The target was a type II toxin-antitoxin system RelE/ParE family toxin from Burkholderiaceae.

Target sequence: MARVELHPDAREDLRQLAKTELEFVKKLLALIQQLNCDPKLRDRLLEHGYGQSDIDVINVKKWLRLYNKERKDLWRFRPLGLGEIGLGHRVFYAYHWRTQCFHILAVVHRNLVDYDSPAHPLAQRIRRAYDGL

Starting minibinder sequence: HIIEKIDKKYSKLSKSGDLSAIVKHVADALDVLMDMIKDPEKWIKANKLRNKALAIGKDLEENPNISPRKRENYFDNLEDIHEQMILLFEEVLQ

Computed backbone of the complex, before any changes:
């Protein structure tokens, strides 16, 4: 059965967020539990562009730029079902096909995402986590 | 090093939260890209990206009080347009 796991780096992200955004962290953990229990919703994590309607609880995008440059199959979802909190957050993840497990690698606000990817510490951290599986 | 300048300006504008400035930046960068393109199929792809960005800009002008959800969706849409634009720049400049 496929499952969703938190990488140690993502666990640390959640610990830091809990200091100032505890309600978001609680609701996100509930969403992660839902992803573990609902295979139809979990399958959407591999559907680029999913989550366009106002009732969708996640919006999913493949991180195409890293795929083209580095052949890393990295994704992010936006947690949209948490009311008006978490709307600007991104949850980065990868699917490990052999174990059938989704690994959450980072939980960050869009303001921390750096678009000059080779030089930015967040992008480098996500790449290292991906390489370690 | 034009790609690095475009990425850096995008990052600054994204942090500022000024959606209209992001639209202008992306549209201006796509204009530069489209002037460099000789392949009609790549030109059409760039033009579609530009039209999507300008449609967001028009909606922002016509609807100054968009909902927080729609506002965050526009940030995400512009991020996607930026990513596709950069990929196309890399193809054209290789």

Every structure and binding outcome described here came from computation, not from measurement.

The first variant combined P68K and E72D, and its predicted affinity fell below that of the starting design, which remained the template, meaning the best design so far. Both substitutions lay in binder helix 4. K68 rested against target E84, which the proline had only grazed. The shorter D72 exchanged a salt bridge with target R110 for one with target R78. Losing the R110 pairing may have mattered, but the two effects could not be separated.

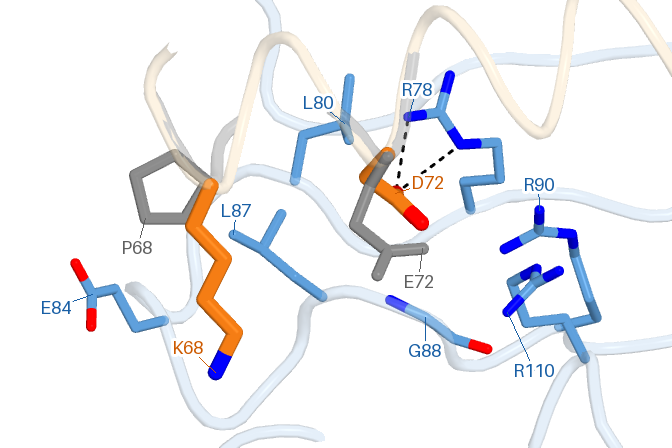
E72D and P68K near target R78, E84, L87 and R110, with old side chains in gray, new ones in orange and target residues in blue. Only one of the repeated predictions is pictured each time, with dashes for its possible hydrogen bonds; the text follows the consensus of the predictions, so the two can differ.

With Y10W and D76S, binding was expected to be poorer than the template's. In helix 1, Y10 had lain against target Y115, whereas tryptophan only brushed target D116. In helix 4, D76 had formed salt bridges with target R76, R78 and R90. Serine offered hydrogen bonds to target N59 and K61 instead, probably a poor exchange for a negative charge among arginines.

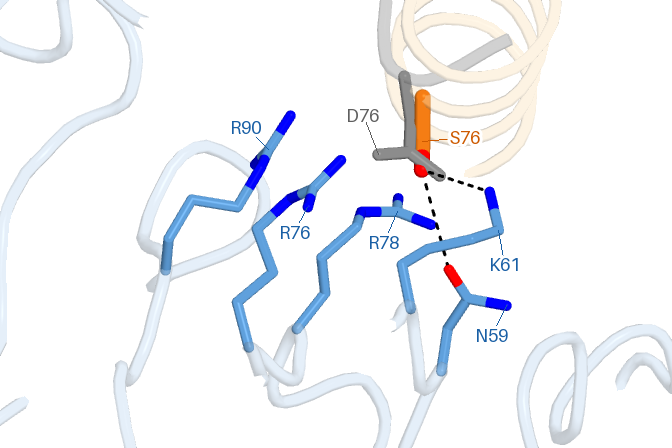
D76S beside target N59, K61, R76, R78 and R90.

Against the template, I44K with N73D was predicted to bind better. Position 44, in helix 3, had no steady target contact before or after. At position 73, in helix 4, a hydrogen bond to target R78 became a salt bridge. Adding charge with little change in shape was the likelier source of the gain, although the binder's R69 lost some contacts. This variant became the template.

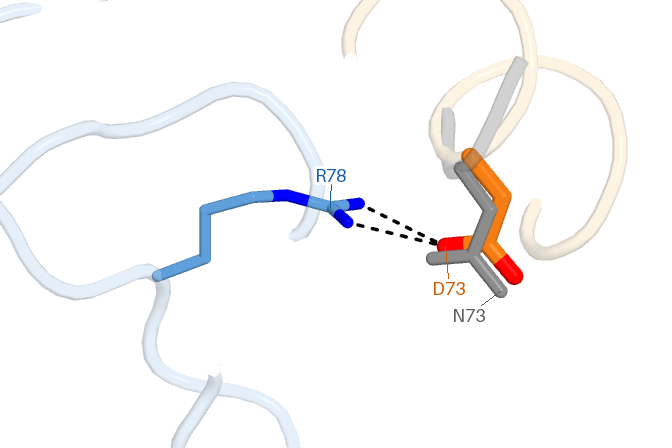
N73D next to target R78.

After R69P and E83K, the modelled interface was far less stable than the template's. E83, in helix 4, had hydrogen-bonded to the backbone of target L64 and R65. Lysine, whose charged tip cannot accept hydrogen bonds, lay against target Y115 instead. P69 gave up the arginine's packing against target L80, so either substitution could have contributed.

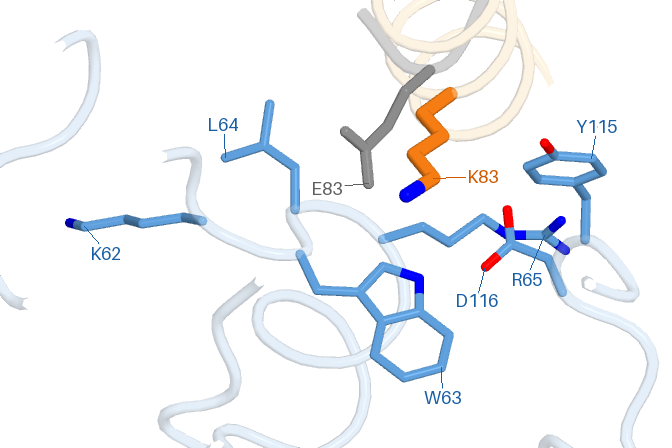
E83K near target L64, R65 and Y115.

Predicted affinity for E83F with E90V showed a large decline from the template. F83 lost the backbone hydrogen bonds and scarcely reached target R65. Farther along helix 4, V90 lost the salt bridge to target K69. The hydrophobic side chains apparently found no packing to repay the polar contacts they removed.

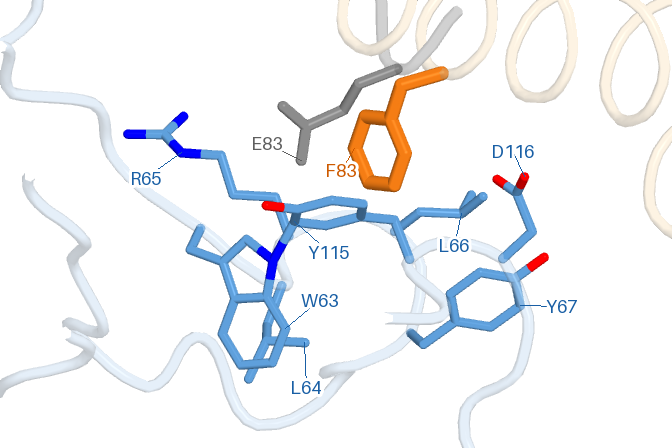
E83F beside target W63, L64 and R65.

With S14Y and P68K, binding was expected to be comparable to the template's, and neither was kept. In helix 1, Y14 packed against target R110, which serine had hardly reached, while K68 leaned on target L87. The binder's E72 lost its packing against target G88. These changes may have been minor or may have cancelled.

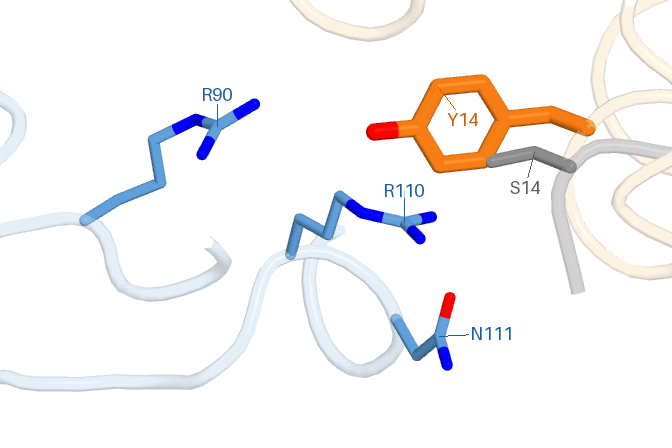
S14Y near target R90, R110 and N111.

Compared with the template, S11E with D73K gave worse predicted binding. S11, in helix 1, had hydrogen-bonded to target D114 and to the backbone of target Y115 and D116. Glutamate replaced those bonds with a negative charge close to that same D114. K73 reached the backbone of target Q52 but lost the salt bridge to target R78. Both new charges seemed ill matched to their surroundings.

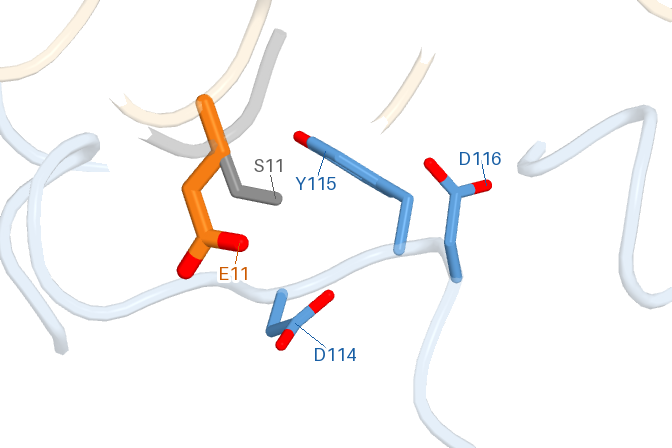
S11E beside target D114, Y115 and D116.

The interface after D76Q and E79M was predicted to be far less stable. In the template, D76 paired with target K61, R76, R78 and R90, while E79, a helical turn away, paired with target R90 and hydrogen-bonded to target Y115. The variant could not be placed reliably on the target, so its contacts were unknown. Removing both acids from this basic patch was a plausible cause.

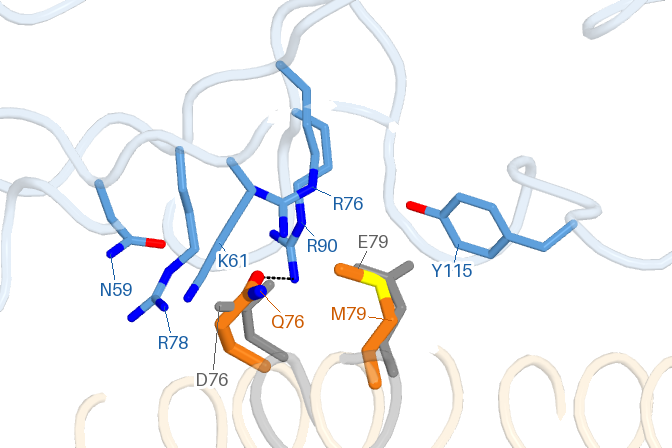
D76Q and E79M with target K61, R76, R78, R90 and Y115.

For E72N with F75Y, predicted affinity declined from the template's. N72 still touched target L87 but lacked the salt bridge to target R110. Y75, also in helix 4, kept the ring's packing against that arginine and added a hydrogen bond, and the binder's S14 bonded to it too. The new neutral contacts apparently did not make up for the lost charge, though the tyrosine may have had its own cost.

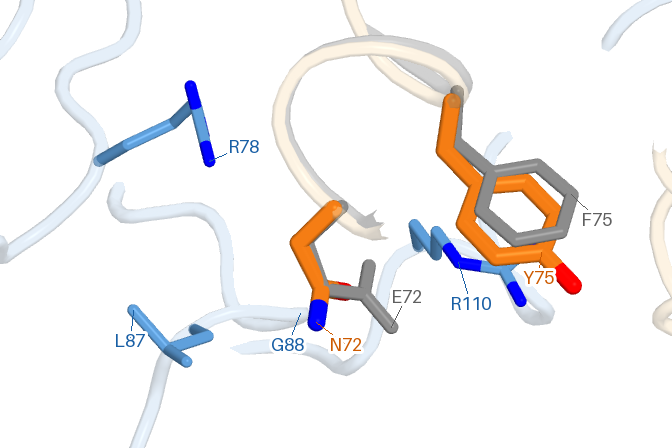
E72N and F75Y near target R78, L87, G88 and R110.

When D73Y and D76Q were made together, binding was expected to be far poorer than the template's. No reliable bound arrangement emerged. Both aspartates had paired with target R78, and D76 with the neighboring basic residues too. This second large drop involving D76Q pointed to the charge at 76, without isolating it.

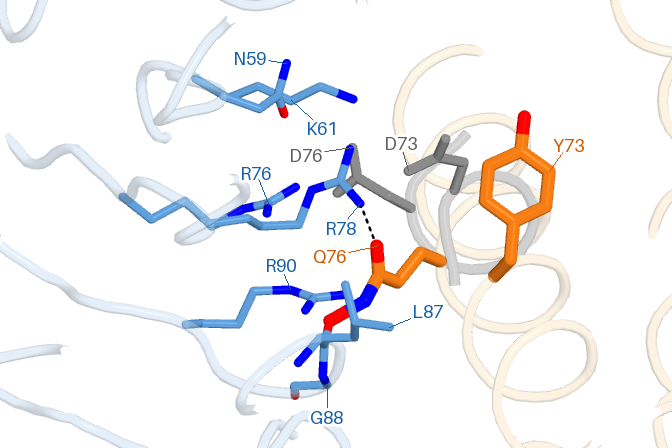
D73Y and D76Q with target K61, R76, R78 and R90.

Set against the template, S14Y with E79Q was predicted to bind better. Y14 again packed against target R110. Q79 stayed against target Y115 but gave up its hydrogen bond there and the salt bridge to target R90. Since S14Y had made no difference alongside P68K, either E79Q helped or P68K had masked a benefit. A neutral amide may be cheaper to bury than an acid, but the contacts did not establish that. Both substitutions entered the template.

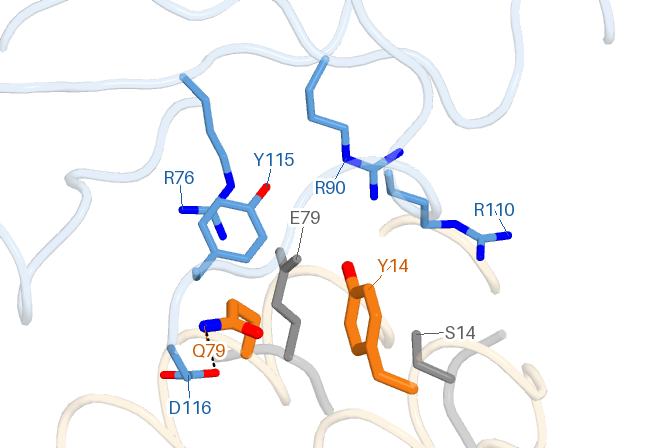
E79Q and S14Y near target R90, R110 and Y115.

After K15E and E83M, the computed interface was far less stable than the new template's. Position 15, in helix 1, only skimmed the target with either side chain. M83 preserved the packing against target L64 and R65 but lost the hydrogen bonds to their backbone. Together with the lysine and phenylalanine variants, this suggested that filling the space at 83 was insufficient without those bonds.

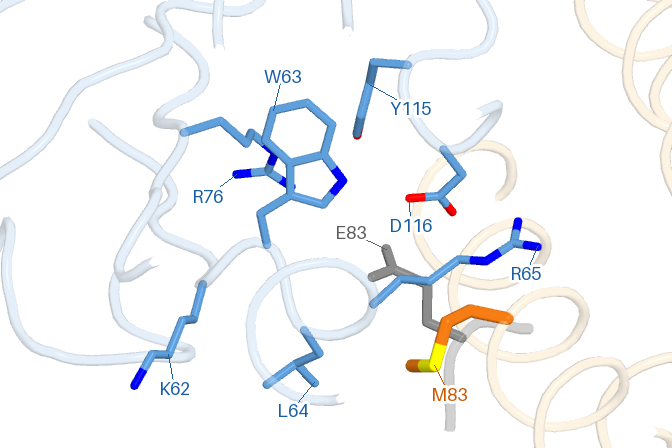
E83M beside target W63, L64 and R65.

Predicted affinity for Y14F with D76E dropped far below the template's. F14 packed against target R110 as tyrosine had. E76 kept the negative charge, but its salt bridges shifted from target R78 and R90 to target R76 and R90, and the binder's N77 lost a hydrogen bond to target K61. The extra length probably disturbed this polar network, although a role for the missing tyrosine hydroxyl could not be excluded.

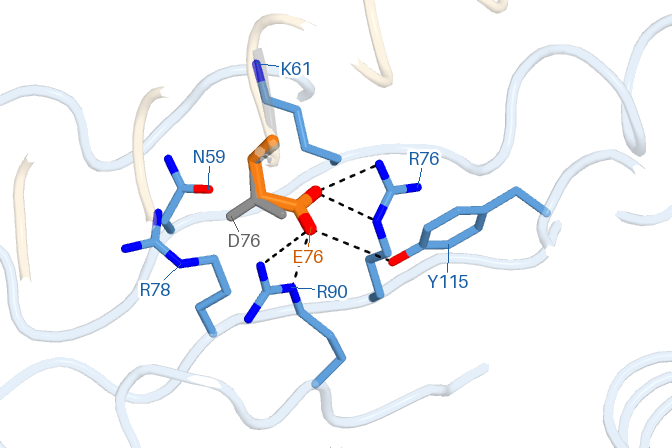
D76E among target K61, R76, R78, R90 and Y115.

With R69F and D76Q, binding was expected to be much poorer than the template's. F69 traded hydrogen bonds to the backbone of target S53 and D54 for packing against target G83, E84 and L87. Q76 still touched target R78 and hydrogen-bonded to target R90, but formed no salt bridges. Once again, an amide seemed unable to stand in for this aspartate.

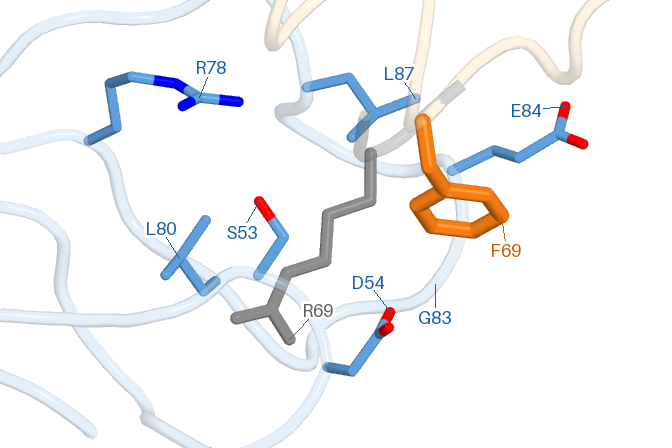
R69F near target S53, D54, G83, E84 and L87.

Relative to the template, Y14N with H82L came out worse in predicted binding. N14 made hydrogen bonds with target R110 in place of the ring's packing. In helix 4, L82 lost the histidine's glancing contact with target R65 and D116. An aromatic face may suit target R110 better than a small polar group does, but the change at 82 could also have been responsible.

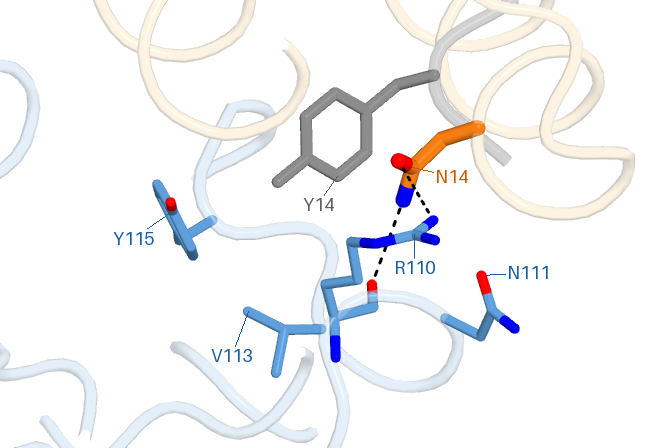
Y14N beside target R110, N111, V113 and Y115.

The modelled interface after D7E and Q79E was less stable than the template's. In helix 1, E7 kept the salt bridge to target R65 but now pressed against the like-charged target D116, and the binder's S11 lost its hydrogen bond to target D114. E79 regained the salt bridge to target R90 while losing its packing against target Y115. The result fitted a preference for glutamine at 79, a penalty for the longer acid at 7, or both.

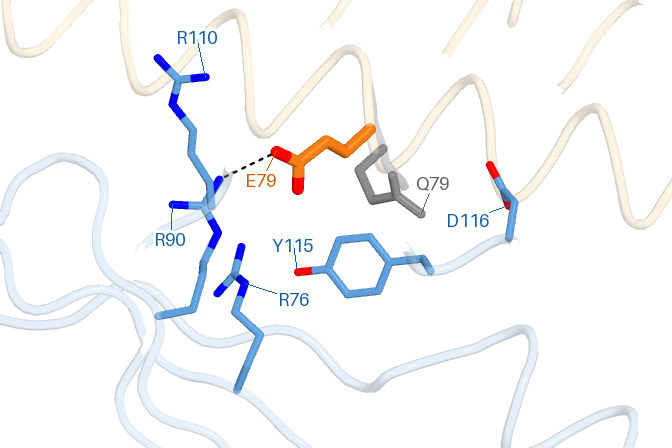
Q79E near target R76, R90 and Y115.

For N47K with E90D, predicted affinity showed no real departure from the template, which was retained. Position 47, in helix 3, made no steady target contact in either form. D90 lost the salt bridge to target K69 at no evident cost, suggesting that this pairing contributed little.

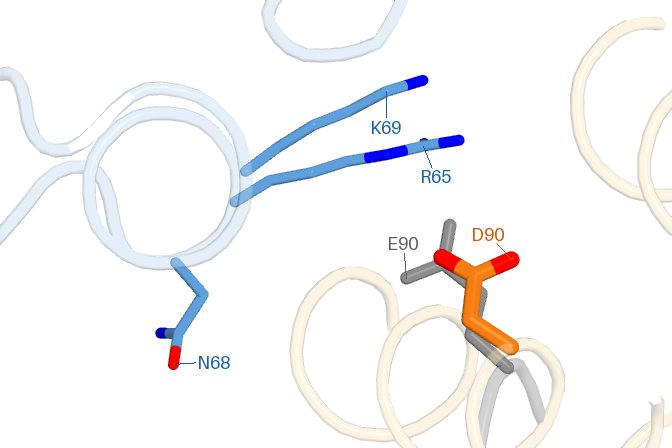
E90D near target R65, N68 and K69.

With D73T and E90H, binding was expected to be poorer than the template's. T73 reduced the salt bridge with target R78 to a hydrogen bond, and H90 had no lasting contact with the target. Because the pairing with target K69 had just appeared dispensable, the lost charge at 73 was the likelier cause.

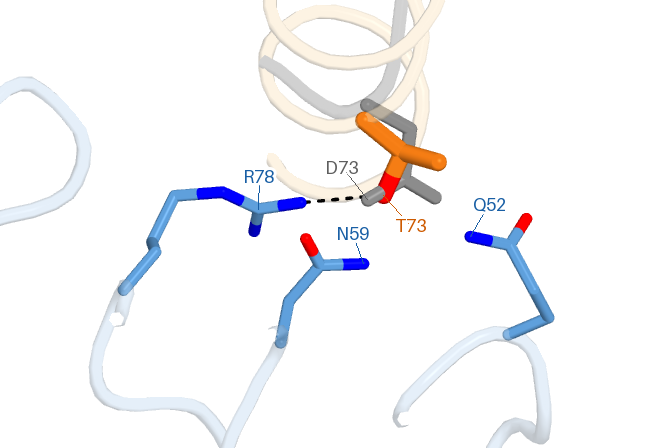
D73T beside target Q52, N59 and R78.

Against the template, E72D with E90D was predicted to bind better, and both were kept. D72 retained the salt bridges to target R90 and R110 and added one to target R78, while the binder's D76 regained pairings with target K61 and R76. D90 merely grazed target N68. As E90D had seemed neutral before, E72D probably supplied the gain. It had fared worse in the first variant, but there it came with P68K, on a different template, and lost its hold on target R110. A substitution's value could evidently depend on its company.

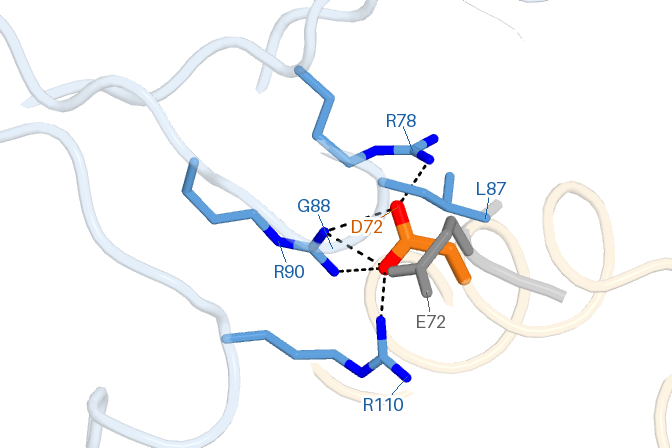
E72D among target R78, L87, G88, R90 and R110.

That variant was the best overall. It carried S14Y, I44K, E72D, N73D, E79Q and E90D, had a confidently modelled interface, and was predicted to bind far better than the starting design.

Final sequence: HIIEKIDKKYSKLYKSGDLSAIVKHVADALDVLMDMIKDPEKWKKANKLRNKALAIGKDLEENPNISPRKRDDYFDNLQDIHEQMILLFDEVLQ

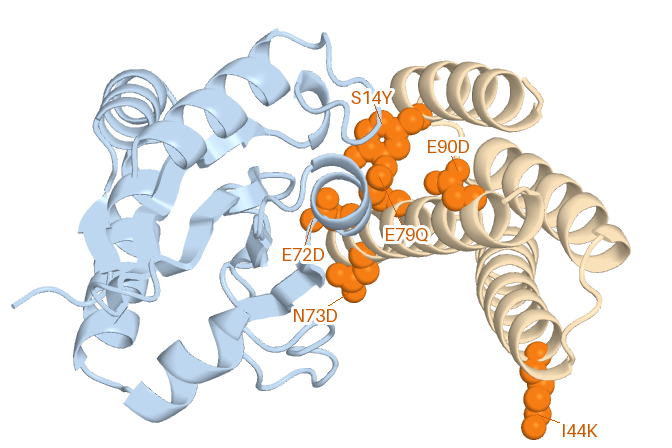
The whole final complex, with the target in pale blue, the binder in pale orange and side chains that differ from the start as orange spheres.

The predictions favored a binder whose helix 4 presented short acids to the target's basic patch of K61, R76, R78, R90 and R110. The best design had aspartate at binder positions 72, 73 and 76, and every variant that replaced D76 fared worse, even with glutamate. The other apparent anchor was the binder's E83, hydrogen-bonded to the backbone of target L64 and R65. Around these, the predictions favored glutamine at 79 against target Y115, aromatic rings at 14 and 75 near target R110, a small hydrogen-bonding serine at 11 beside target D114, and aspartate at 7 paired with target R65. Position 90 did not appear to need its salt bridge.

Because substitutions came in pairs, these preferences remained inferences. The predictions argued against removing the charge at binder positions 72, 73 or 76, lengthening 76, making 83 hydrophobic or basic, and pushing acids from helix 1 closer to target D114 and D116.